# Mutating an antibody Fv against very short patch repair endonuclease

Our target is the bacterial very short patch repair endonuclease: MVDKVSKETRRKIMQSIKSRSHLEDEVSKALWKKGIRFRKNTKNLVGKPDISIKKYKVVIFIDSCFWHACPYHYKLPKSNIEYWEQKFNRNKKRDQEVNEYYLKNGWHVKRIWEHELKDDFNGTINDLLLFIRNSKKDQ

Our starting Fv, numbered sequentially along each chain, is: VH: QVQLVQSGAEVKKPGASVKVSCKASGYIFMGTLIHWVRQAPGQGLEWMGRILLFEPSAKYAPRLQDRVTMTRDTSTSTVYMELSSLRSEDTAVYYCARSDLFTDEFYWGQGTTVTVSS VL: DVVMTQSPLSLPVTLGQPASISCKSSQSLDKSYPFSTLHWFQQRPGQSPRRLIYKISNRDSGVPDRFSGSGSGTDFTLKISRVEAEDVGVYYCMQKLGYLRTFGQGTRLEIK

Here is the predicted structure of the unmutated complex.
């Protein structure tokens, strides 16, 4: 019983990793094509933003929908939305603390969900480009 | 295991509003979408819009965007579709359907009949 | 607005014979629309719809291998290699273009 559930969960995790890599590539191509130059996966910046543009004090986070939902939650009581909401609220609180750090230090912060990109890629990229342009004007 | 249970049939007069519920049970992920799709008698399927269960991010079909509102209650795992300014052509079976942006899942609710008559 | 056009709208078929359903979109699926795609659904009489094919050519779990999907750009096809009695129903294509989903009008498959 448990082993079958673990195999399906591992498959979902591998599927998520593959999907994220492709999604990051598409975002990078879209920004590069529009003339935006940036650093990827900046691990020495607070919160380890997926994209940074230090010249304009811009950090961009691509928030994982899969990692905010526990890969093991199908072993938990059904319809336990309150439990999952509490777990997501802890992640949101950490994200808010990171956002506040950057805003306090004069940076521009944008968070976009992986699901926004998969659901409406071009619309999400356009919103991101507008954010970057507005951040450039403030510098 | 995964179930979508919709509220019961409704009869409404033109000009009224209807609010249909869709309760999701089973495993729920952050990327889970609830779609609303309707089917008038003898007609095809019409996509109305979708909402994420864990955030108030709804997108609607352009033809319906002025009359449809989708909301959710995370504490009960329930999504609501409200259609206002009802007309006789809004008589249909209203389905909710569950998809996930990261897996290859797709499940349908049982449907809710909404009848609009004077 | 995206318009999805299915043909034929009515498809009488002899048991054991092949069937083919066409779906044409007013908006091409190309590289400028990442994560956009097309799916196929079946609705048997009196039932909720069921997805058959996702992302153009992938069969959903439990769908017999006599069903296949193909196509690109604006033109997509669902094929049933050997029609069985249980295949009676209405078949819909649905395009996902960004967040927008658009169904075709449906093709009613009937046994002669």
């Amino acid at each position: 019983m448990v082993d079958k559930v673990s195999k399906e969960t591992r498959r979902k995790i591998m599927q998520s990793i593959k999907s994220r890599s492709h999604l990051e590539d598409e975002v990078s191509k879209a920004l590069w094509k529009k003339g935006i130059r940036f650093r990827k996966n900046t691990k020495n910046l607070v919160g380890k933003p997926d994209i940074s543009i230090k010249k304009y004090k811009v950090v961009i986070f691509i928030d994982s929908c899969f990692w905010h939902a526990c890969p093991y939650h199908y072993k938990l009581p059904k319809s336990n939305i309150e439990y999952w909401e509490q777990k997501f609220n802890r992640n949101k609180k950490r994200d808010q603390e990171v956002n506040e750090y950057y805003l306090k230090n004069g940076w521009h912060v944008k968070r976009i969900w992986e699901h926004e990109l998969k659901d409406d890629f071009n619309g999400t990229i356009n919103d991101l480009l507008l954010f970057i342009r507005n951040s450039k004007k403030d510098q | 295991q995964v179930q979508l249970v919709q509220s019961g049939a409704e009869v409404k007069k033109p000009g009224a509003s209807v609010k249909v519920s869709c309760k999701a049970s089973g495993y729920i992920f952050m990327g889970t979408l609830i779609h609303w799709v309707r089917q008038a008698p003898g007609q095809g399927l019409e996509w109305m819009g979708r909402i994420l269960l864990f955030e108030p991010s709804a997108k609607y079909a352009p033809r319906l965007q002025d009359r449809v509102t989708m909301t959710r209650d995370t504490s009960t795992s329930t999504v609501y579709m409200e259609l206002s300014s009802l007309r006789s052509e809004d008589t249909a079976v209203y389905y909710c359907a569950r998809s996930d942006l990261f897996t290859d899942e797709f499940y349908w609710g049982q449907g809710t009949t909404v009848t609009v008559s004077s | 607005d995206v318009v999805m056009t299915q043909s034929p709208l009515s498809l009488p078929v002899t048991l054991g014979q092949p069937a083919s359903i066409s779906c044409k979109s007013s908006q091409s699926l190309d590289k400028s629309y990442p994560f956009s795609t097309l799916h196929w659904f079946q609705q048997r009489p009196g039932q909720s719809p069921r997805r058959l094919i996702y992302k153009i050519s992938n069969r959903d779990s439990g769908v017999p291998d006599r069903f296949s999907g193909s196509g690109s750009g604006t033109d997509f096809t669902l094929k049933i290699s050997r029609v069985e009695a249980e295949d009676v129903g209405v078949y819909y294509c649905m395009q996902k273009l960004g967040y927008l989903r658009t169904f075709g009008q449906g093709t009613r498959l009937e046994i002669k």

Every structure and binding effect here, however plausible, is computed rather than measured.

## Heavy-chain F102Y and light-chain F35S

We begin with two phenylalanines. Heavy-chain F102 rests against target C65, E114, H115 and K118, while light-chain F35 nestles among target H22, L23, E26, K118 and F121.

Predicted affinity declines from the starting design, which remains our incumbent. No reliable pose emerges. Losing the light-chain ring is a plausible cause, but we cannot separate it from adding the heavy-chain hydroxyl.

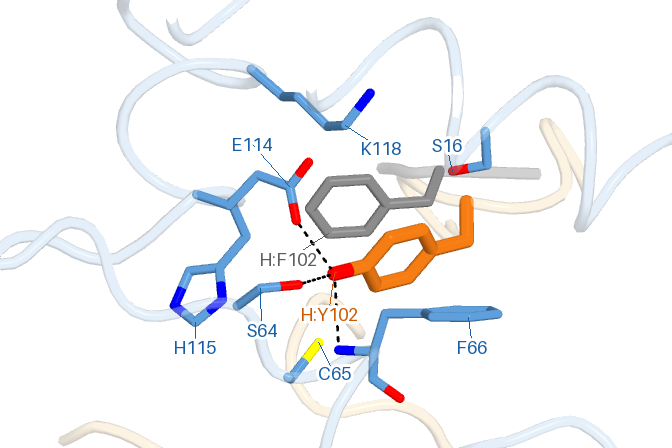
Heavy-chain F102Y, with the old side chain gray, the new one orange, and target residues including C65, H115 and K118 blue. Each close-up shows one of several predicted models, with close polar atoms joined by dashes; the text goes by what most predictions agree on, which may be fewer bonds.

## Heavy-chain G31L/F102L/E105Y and light-chain F35T

This candidate replaces both rings, along with heavy-chain G31, which grazes target C65, and heavy-chain E105, which forms a salt bridge with target K12.

For binding, the combination is predicted to be strongly detrimental, and we discard it. Its placement is uncertain, though stripping two aromatic contacts probably contributes.

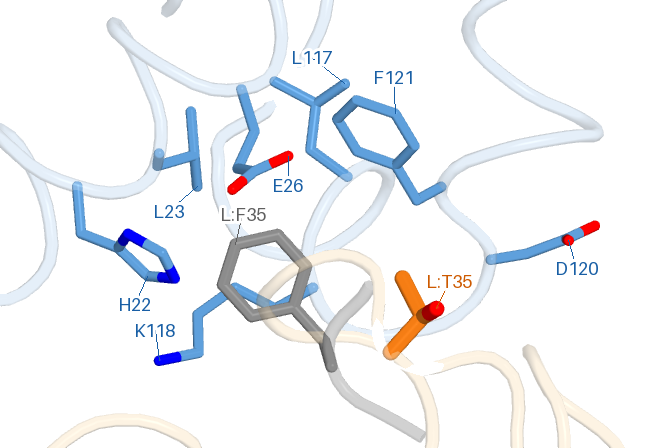
Light-chain F35T, overlaid on the earlier pose, near target H22, L23, E26 and F121.

## Heavy-chain F29D/F102I and light-chain K96Q/G98N

Heavy-chain F102 changes alongside F29, which touches target K12 and H73. Light-chain K96 hydrogen-bonds to the backbone of target K118 and D119, and light-chain G98 skims target D119 and D120.

Here's the takeaway: predicted binding holds about steady, so the incumbent stays. Heavy-chain D29 loses contact and I102 retains only target C65 and E114. Light-chain Q96 loses its hydrogen bonds, but N98 makes new ones to target D120 and the F121 and N122 backbone, perhaps compensating.

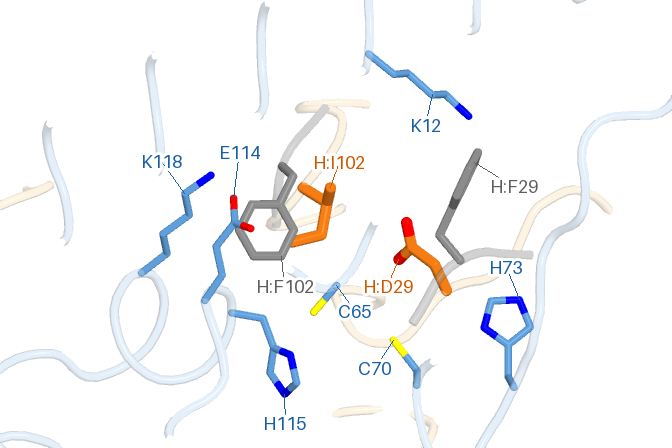
Heavy-chain F29D/F102I with target K12, C65, H73 and E114.

## Heavy-chain F29S/F54L

Now serine replaces the heavy-chain F29 ring lying against target K12 and H73. Leucine replaces heavy-chain F54, which has no stable contact.

We classify this candidate as affinity-enhancing in the prediction, and it becomes the incumbent. Neither new residue holds the target, and heavy-chain E55 and E105 lose their links to target W113 and K12, respectively. The contacts don't explain the gain.

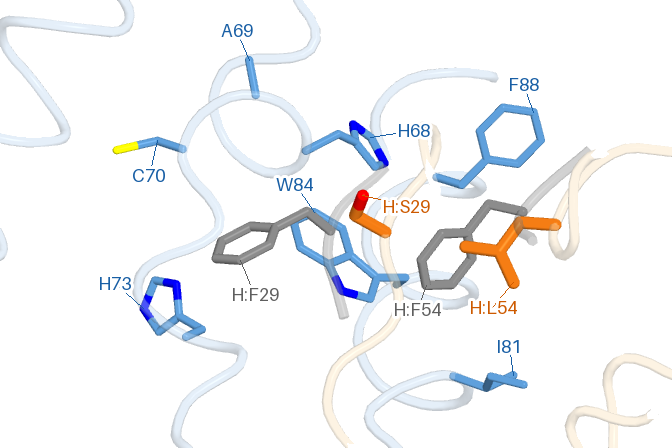
Heavy-chain F29S/F54L with target H68, H73, W84 and F88.

## Heavy-chain Y27S/R50K

In the incumbent, heavy-chain Y27 leans on target H73, and heavy-chain R50 pairs with the charge of target D119.

Predicted affinity falls below the incumbent's, so neither mutation stays. Heavy-chain S27 now meets target K75, and heavy-chain K50 preserves the salt bridge. The cost may lie in the missing ring, or in lysine offering carboxylates fewer hydrogen bonds than arginine.

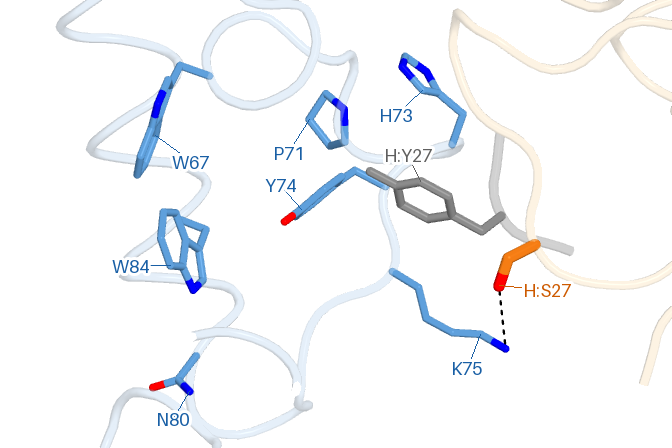
Heavy-chain Y27S beside target H73, Y74 and K75.

## Light-chain S32D/G98I/Y99I/R101A

The light-chain S32 backbone hydrogen-bonds to target N122. The others gather around target D119 and D120: light-chain G98 brushes both, Y99 bonds backbone to backbone with the first and covers the second, and R101 salt-bridges the first.

We expect these mutations to be highly detrimental to binding, and drop them. The pose is unresolved, but removing a positive charge and adding a negative one near two aspartates seems unfavorable.

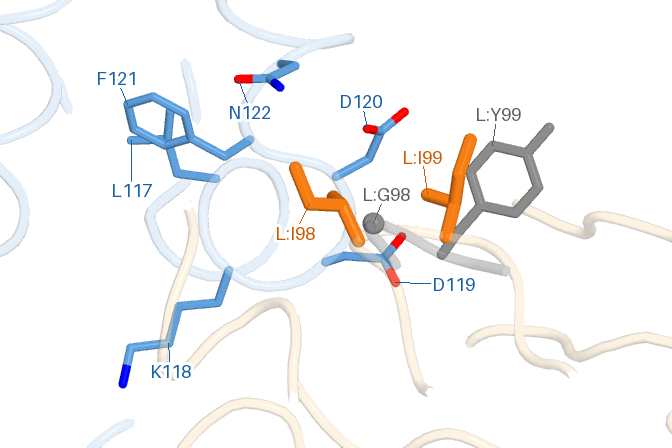
Light-chain G98I/Y99I, superimposed on the earlier pose, with target D119, D120 and N122.

## Heavy-chain Y27Q and light-chain K96E/Y99N

Here we replace the rings of heavy-chain Y27, on target H73, and light-chain Y99, on target D120. We also reverse the charge of light-chain K96, which bonds to the target K118 backbone.

The takeaway is that modelled binding deteriorates sharply, and the incumbent stands. There is no dependable structure, but glutamate cannot donate lysine's hydrogen bond and may repel target D119.

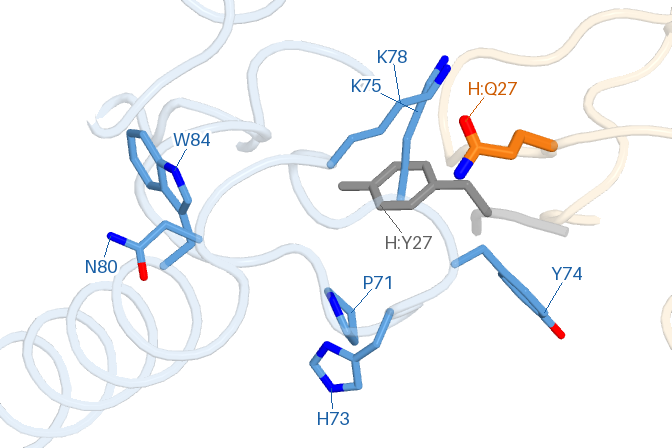
Heavy-chain Y27Q near target H73, Y74 and K75.

## Heavy-chain L101Y/F102S and light-chain Y99G

Heavy-chain L101 lies across target H115, K118 and D119, while heavy-chain F102 also reaches target C65 and E114. Light-chain Y99 covers target D120.

This candidate's predicted class is affinity-reducing, so we set it aside. In a shifted pose, heavy-chain Y101 adds a hydrogen bond to target D119, but heavy-chain S102 disengages and light-chain G99 keeps only its backbone bond. Lost packing probably outweighs the new bonding.

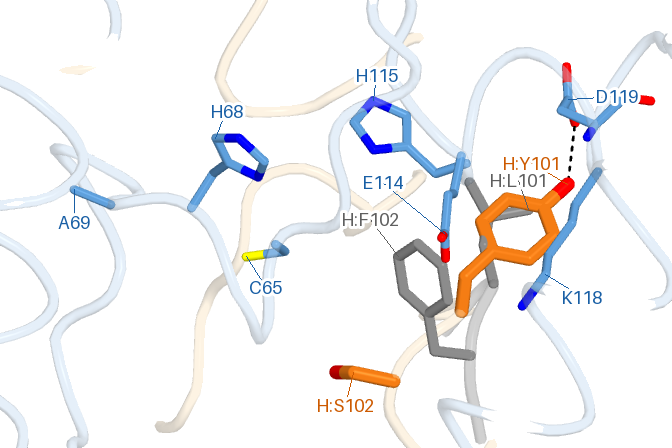
Heavy-chain L101Y/F102S with target C65, H115, K118 and D119.

## Heavy-chain G26D/Y27V/L101D

Heavy-chain G26 has no regular partner, Y27 touches target H73, and heavy-chain L101 spans target H115, K118 and D119.

Computed affinity declines from the incumbent, which we keep. The pose moves, leaving heavy-chain D26 free, V27 grazing target H73, and heavy-chain D101 grazing target K118. Heavy-chain F102 trades target E114 and H115 for F66. Aspartate likely makes a poor substitute for leucine beside an acidic residue.

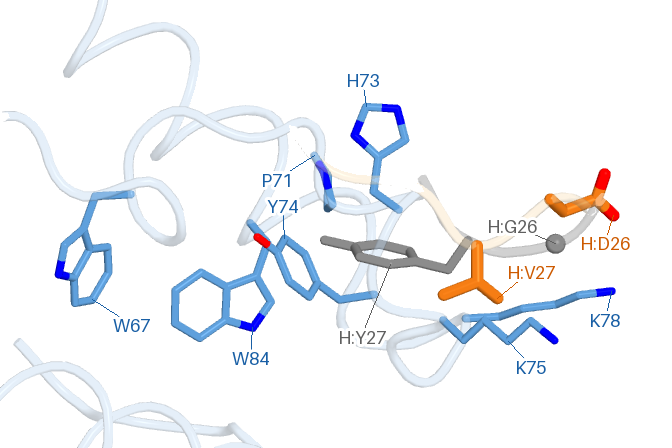
Heavy-chain G26D/Y27V with target P71, H73 and K75.

## Heavy-chain L33I/L101I/F102D

Heavy-chain L33 only brushes target D119, whereas heavy-chain L101 and F102 both press on target H115 and K118.

For binding, this set is predicted to be very detrimental, and it goes no further. The binder shifts, with heavy-chain I33 still marginal, I101 losing target D119, and heavy-chain D102 scarcely reaching target C65. A short, charged side chain probably cannot replace the ring's nonpolar surface.

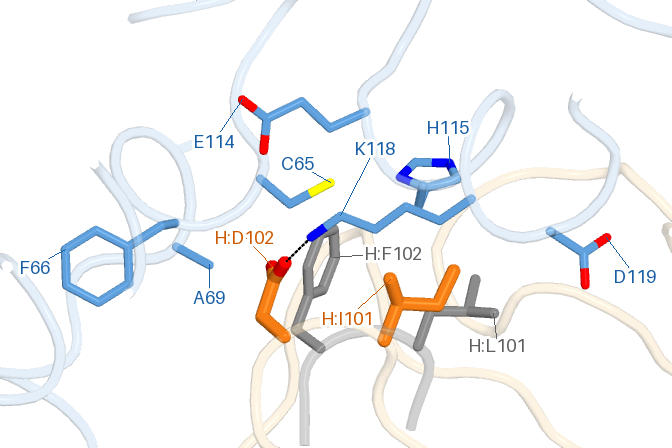
Heavy-chain L101I/F102D with target C65, E114, H115 and K118.

## Heavy-chain F102I and light-chain P34V/K96Q/G98N

Three mutations return from our third candidate, at sites facing target C65 and the stretch from E114 to D120. They join a change at light-chain P34, which sits against target E26 and F121.

Our takeaway: predicted binding deteriorates greatly, and the incumbent remains. No trustworthy pose appears. Because the shared mutations were tolerated together, suspicion falls on losing the loop-stiffening proline, although heavy-chain positions 29 and 54 also differ between these candidates.

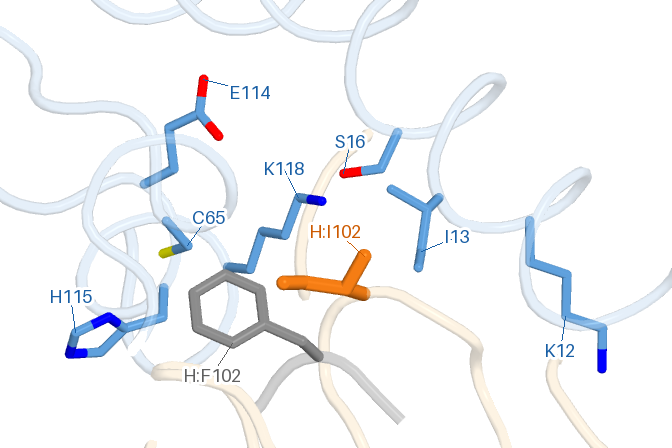
Heavy-chain F102I near target C65, E114, H115 and K118.

## Heavy-chain S29D and light-chain S32G/P34G/G98N

Heavy-chain S29 makes no lasting contact. Light-chain S32 bonds to target N122, light-chain P34 meets target E26 and F121, and light-chain G98 skims target D119 and D120.

The prediction classes this candidate as affinity-reducing, so we leave it. As the pose shifts, light-chain N98 hydrogen-bonds to target N122, but light-chain G32 loses its bond and G34 its packing. Heavy-chain D29 stays free. Two glycines may make the light-chain loop too flexible.

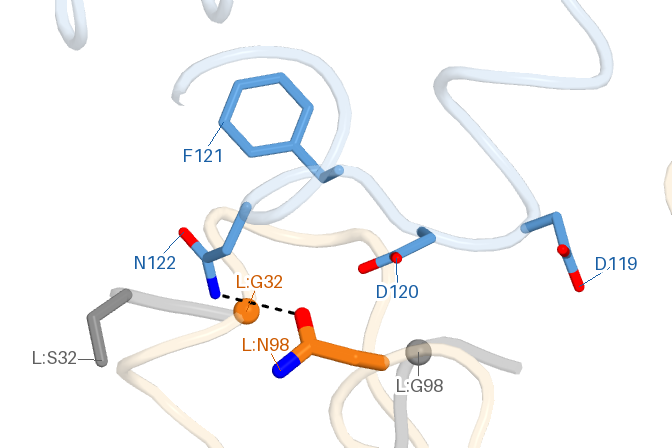
Light-chain S32G/G98N with target D119, D120, F121 and N122.

## Heavy-chain M30P/T103D and light-chain G98D

Heavy-chain M30 currently rests on target H115, and heavy-chain T103 has no steady partner. Light-chain G98 hardly reaches target D119 and D120.

Predicted affinity improves over the incumbent, and all three mutations carry forward. The pose adjusts, bringing heavy-chain P30 against target C65. Light-chain D98 contacts target D120 and hydrogen-bonds to target N122, while heavy-chain K59 gains a salt bridge with target D120. These gains may outweigh the repulsion between the neighboring aspartates, though no single mutation can take the credit.

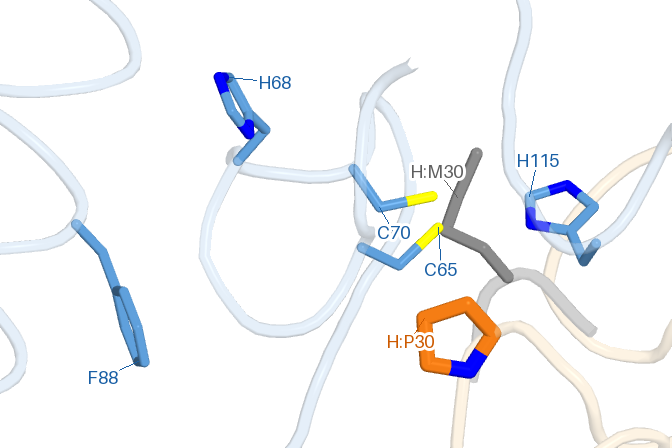
Heavy-chain M30P with target C65, H68 and H115.

## Heavy-chain G31N/R50I and light-chain F35M

Heavy-chain G31 grazes target H115, heavy-chain R50 salt-bridges target D119, and light-chain F35 occupies the patch around target L23 and F121.

For binding, the computed effect is severely detrimental, so we keep the incumbent. Without a reliable pose, we can only suspect the lost charge pair and the exchange of a flat ring for flexible methionine.

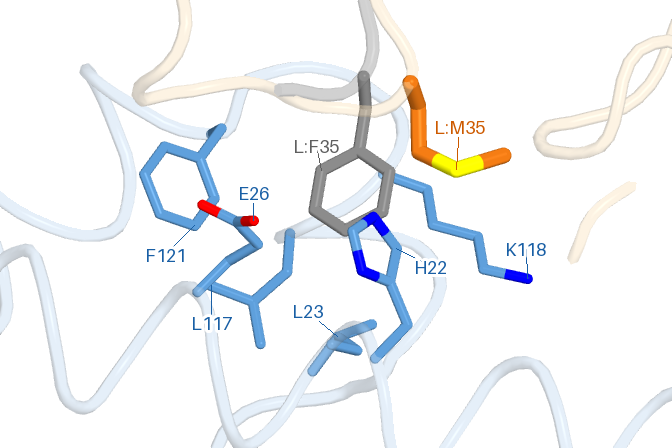
Light-chain F35M, placed on the earlier pose, among target H22, L23, E26 and F121.

## Heavy-chain T32Y/L52F/S57N/S99W

Of these heavy-chain residues, only L52 makes steady contact, with target H115.

Here the takeaway is that predicted binding improves, and we adopt all four mutations. Heavy-chain F52 spans target H115 and D119, heavy-chain N57 brushes target E116, and heavy-chain P30 gains target W113. Heavy-chain E55 no longer crowds the like-charged target E116, while heavy-chain Y32 and W99 make no stable contact. Broader packing and reduced repulsion may both help.

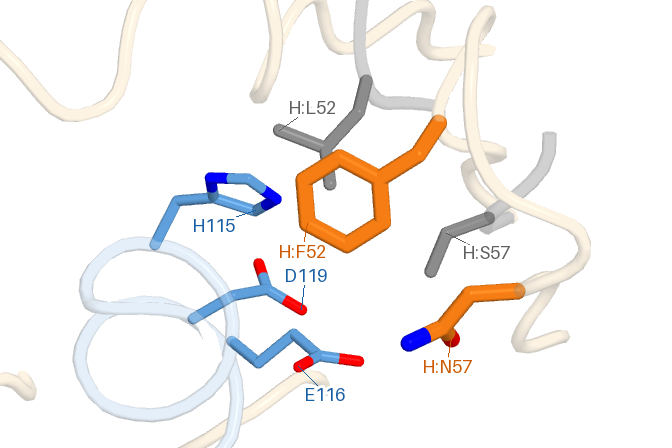
Heavy-chain L52F/S57N with target H115, E116 and D119.

## What this target wants from a binder

Our best design carries heavy-chain F29S/M30P/T32Y/L52F/F54L/S57N/S99W/T103D and light-chain G98D. It has a confidently modelled interface and is predicted to bind far better than the start.

Its sequence is: VH: QVQLVQSGAEVKKPGASVKVSCKASGYISPGYLIHWVRQAPGQGLEWMGRIFLLEPNAKYAPRLQDRVTMTRDTSTSTVYMELSSLRSEDTAVYYCARWDLFDDEFYWGQGTTVTVSS VL: DVVMTQSPLSLPVTLGQPASISCKSSQSLDKSYPFSTLHWFQQRPGQSPRRLIYKISNRDSGVPDRFSGSGSGTDFTLKISRVEAEDVGVYYCMQKLDYLRTFGQGTRLEIK

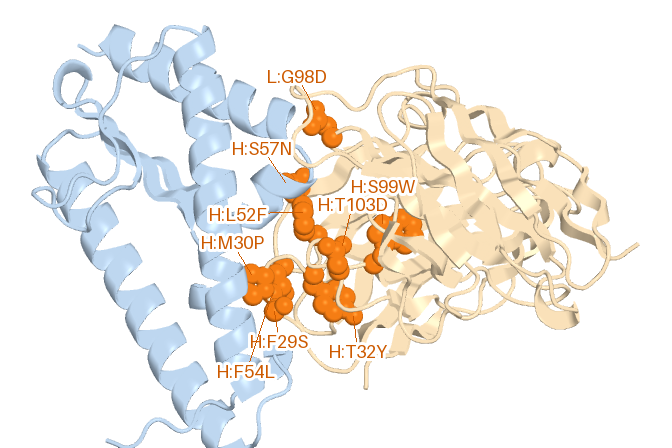
The whole final complex, with the target pale blue, the binder pale orange, and side chains differing from the start as orange spheres.

The predictions favor a grip centered on target H115 through N122. Positive side chains meet its aspartates: heavy-chain R50 and light-chain R101 at target D119, and heavy-chain K59 at target D120. Light-chain K96 and D98 add hydrogen bonds, as do the light-chain S32 and Y99 backbones.

Around these, the predictions favor hydrophobic packing. Heavy-chain F52, L101 and F102 surround target H115, light-chain P34 and F35 meet target E26 and F121, and light-chain Y99 covers target D120. Farther out, heavy-chain Y27 rests on target Y72, and heavy-chain P30 on target A69 and W113.

Because every candidate combines mutations, our cautions remain inferences. The predictions argue against removing the rings at light-chain 35 and 99 or heavy-chain 27, replacing light-chain P34, putting small polar residues at heavy-chain 101 or 102, and stripping positive charge from around target D119.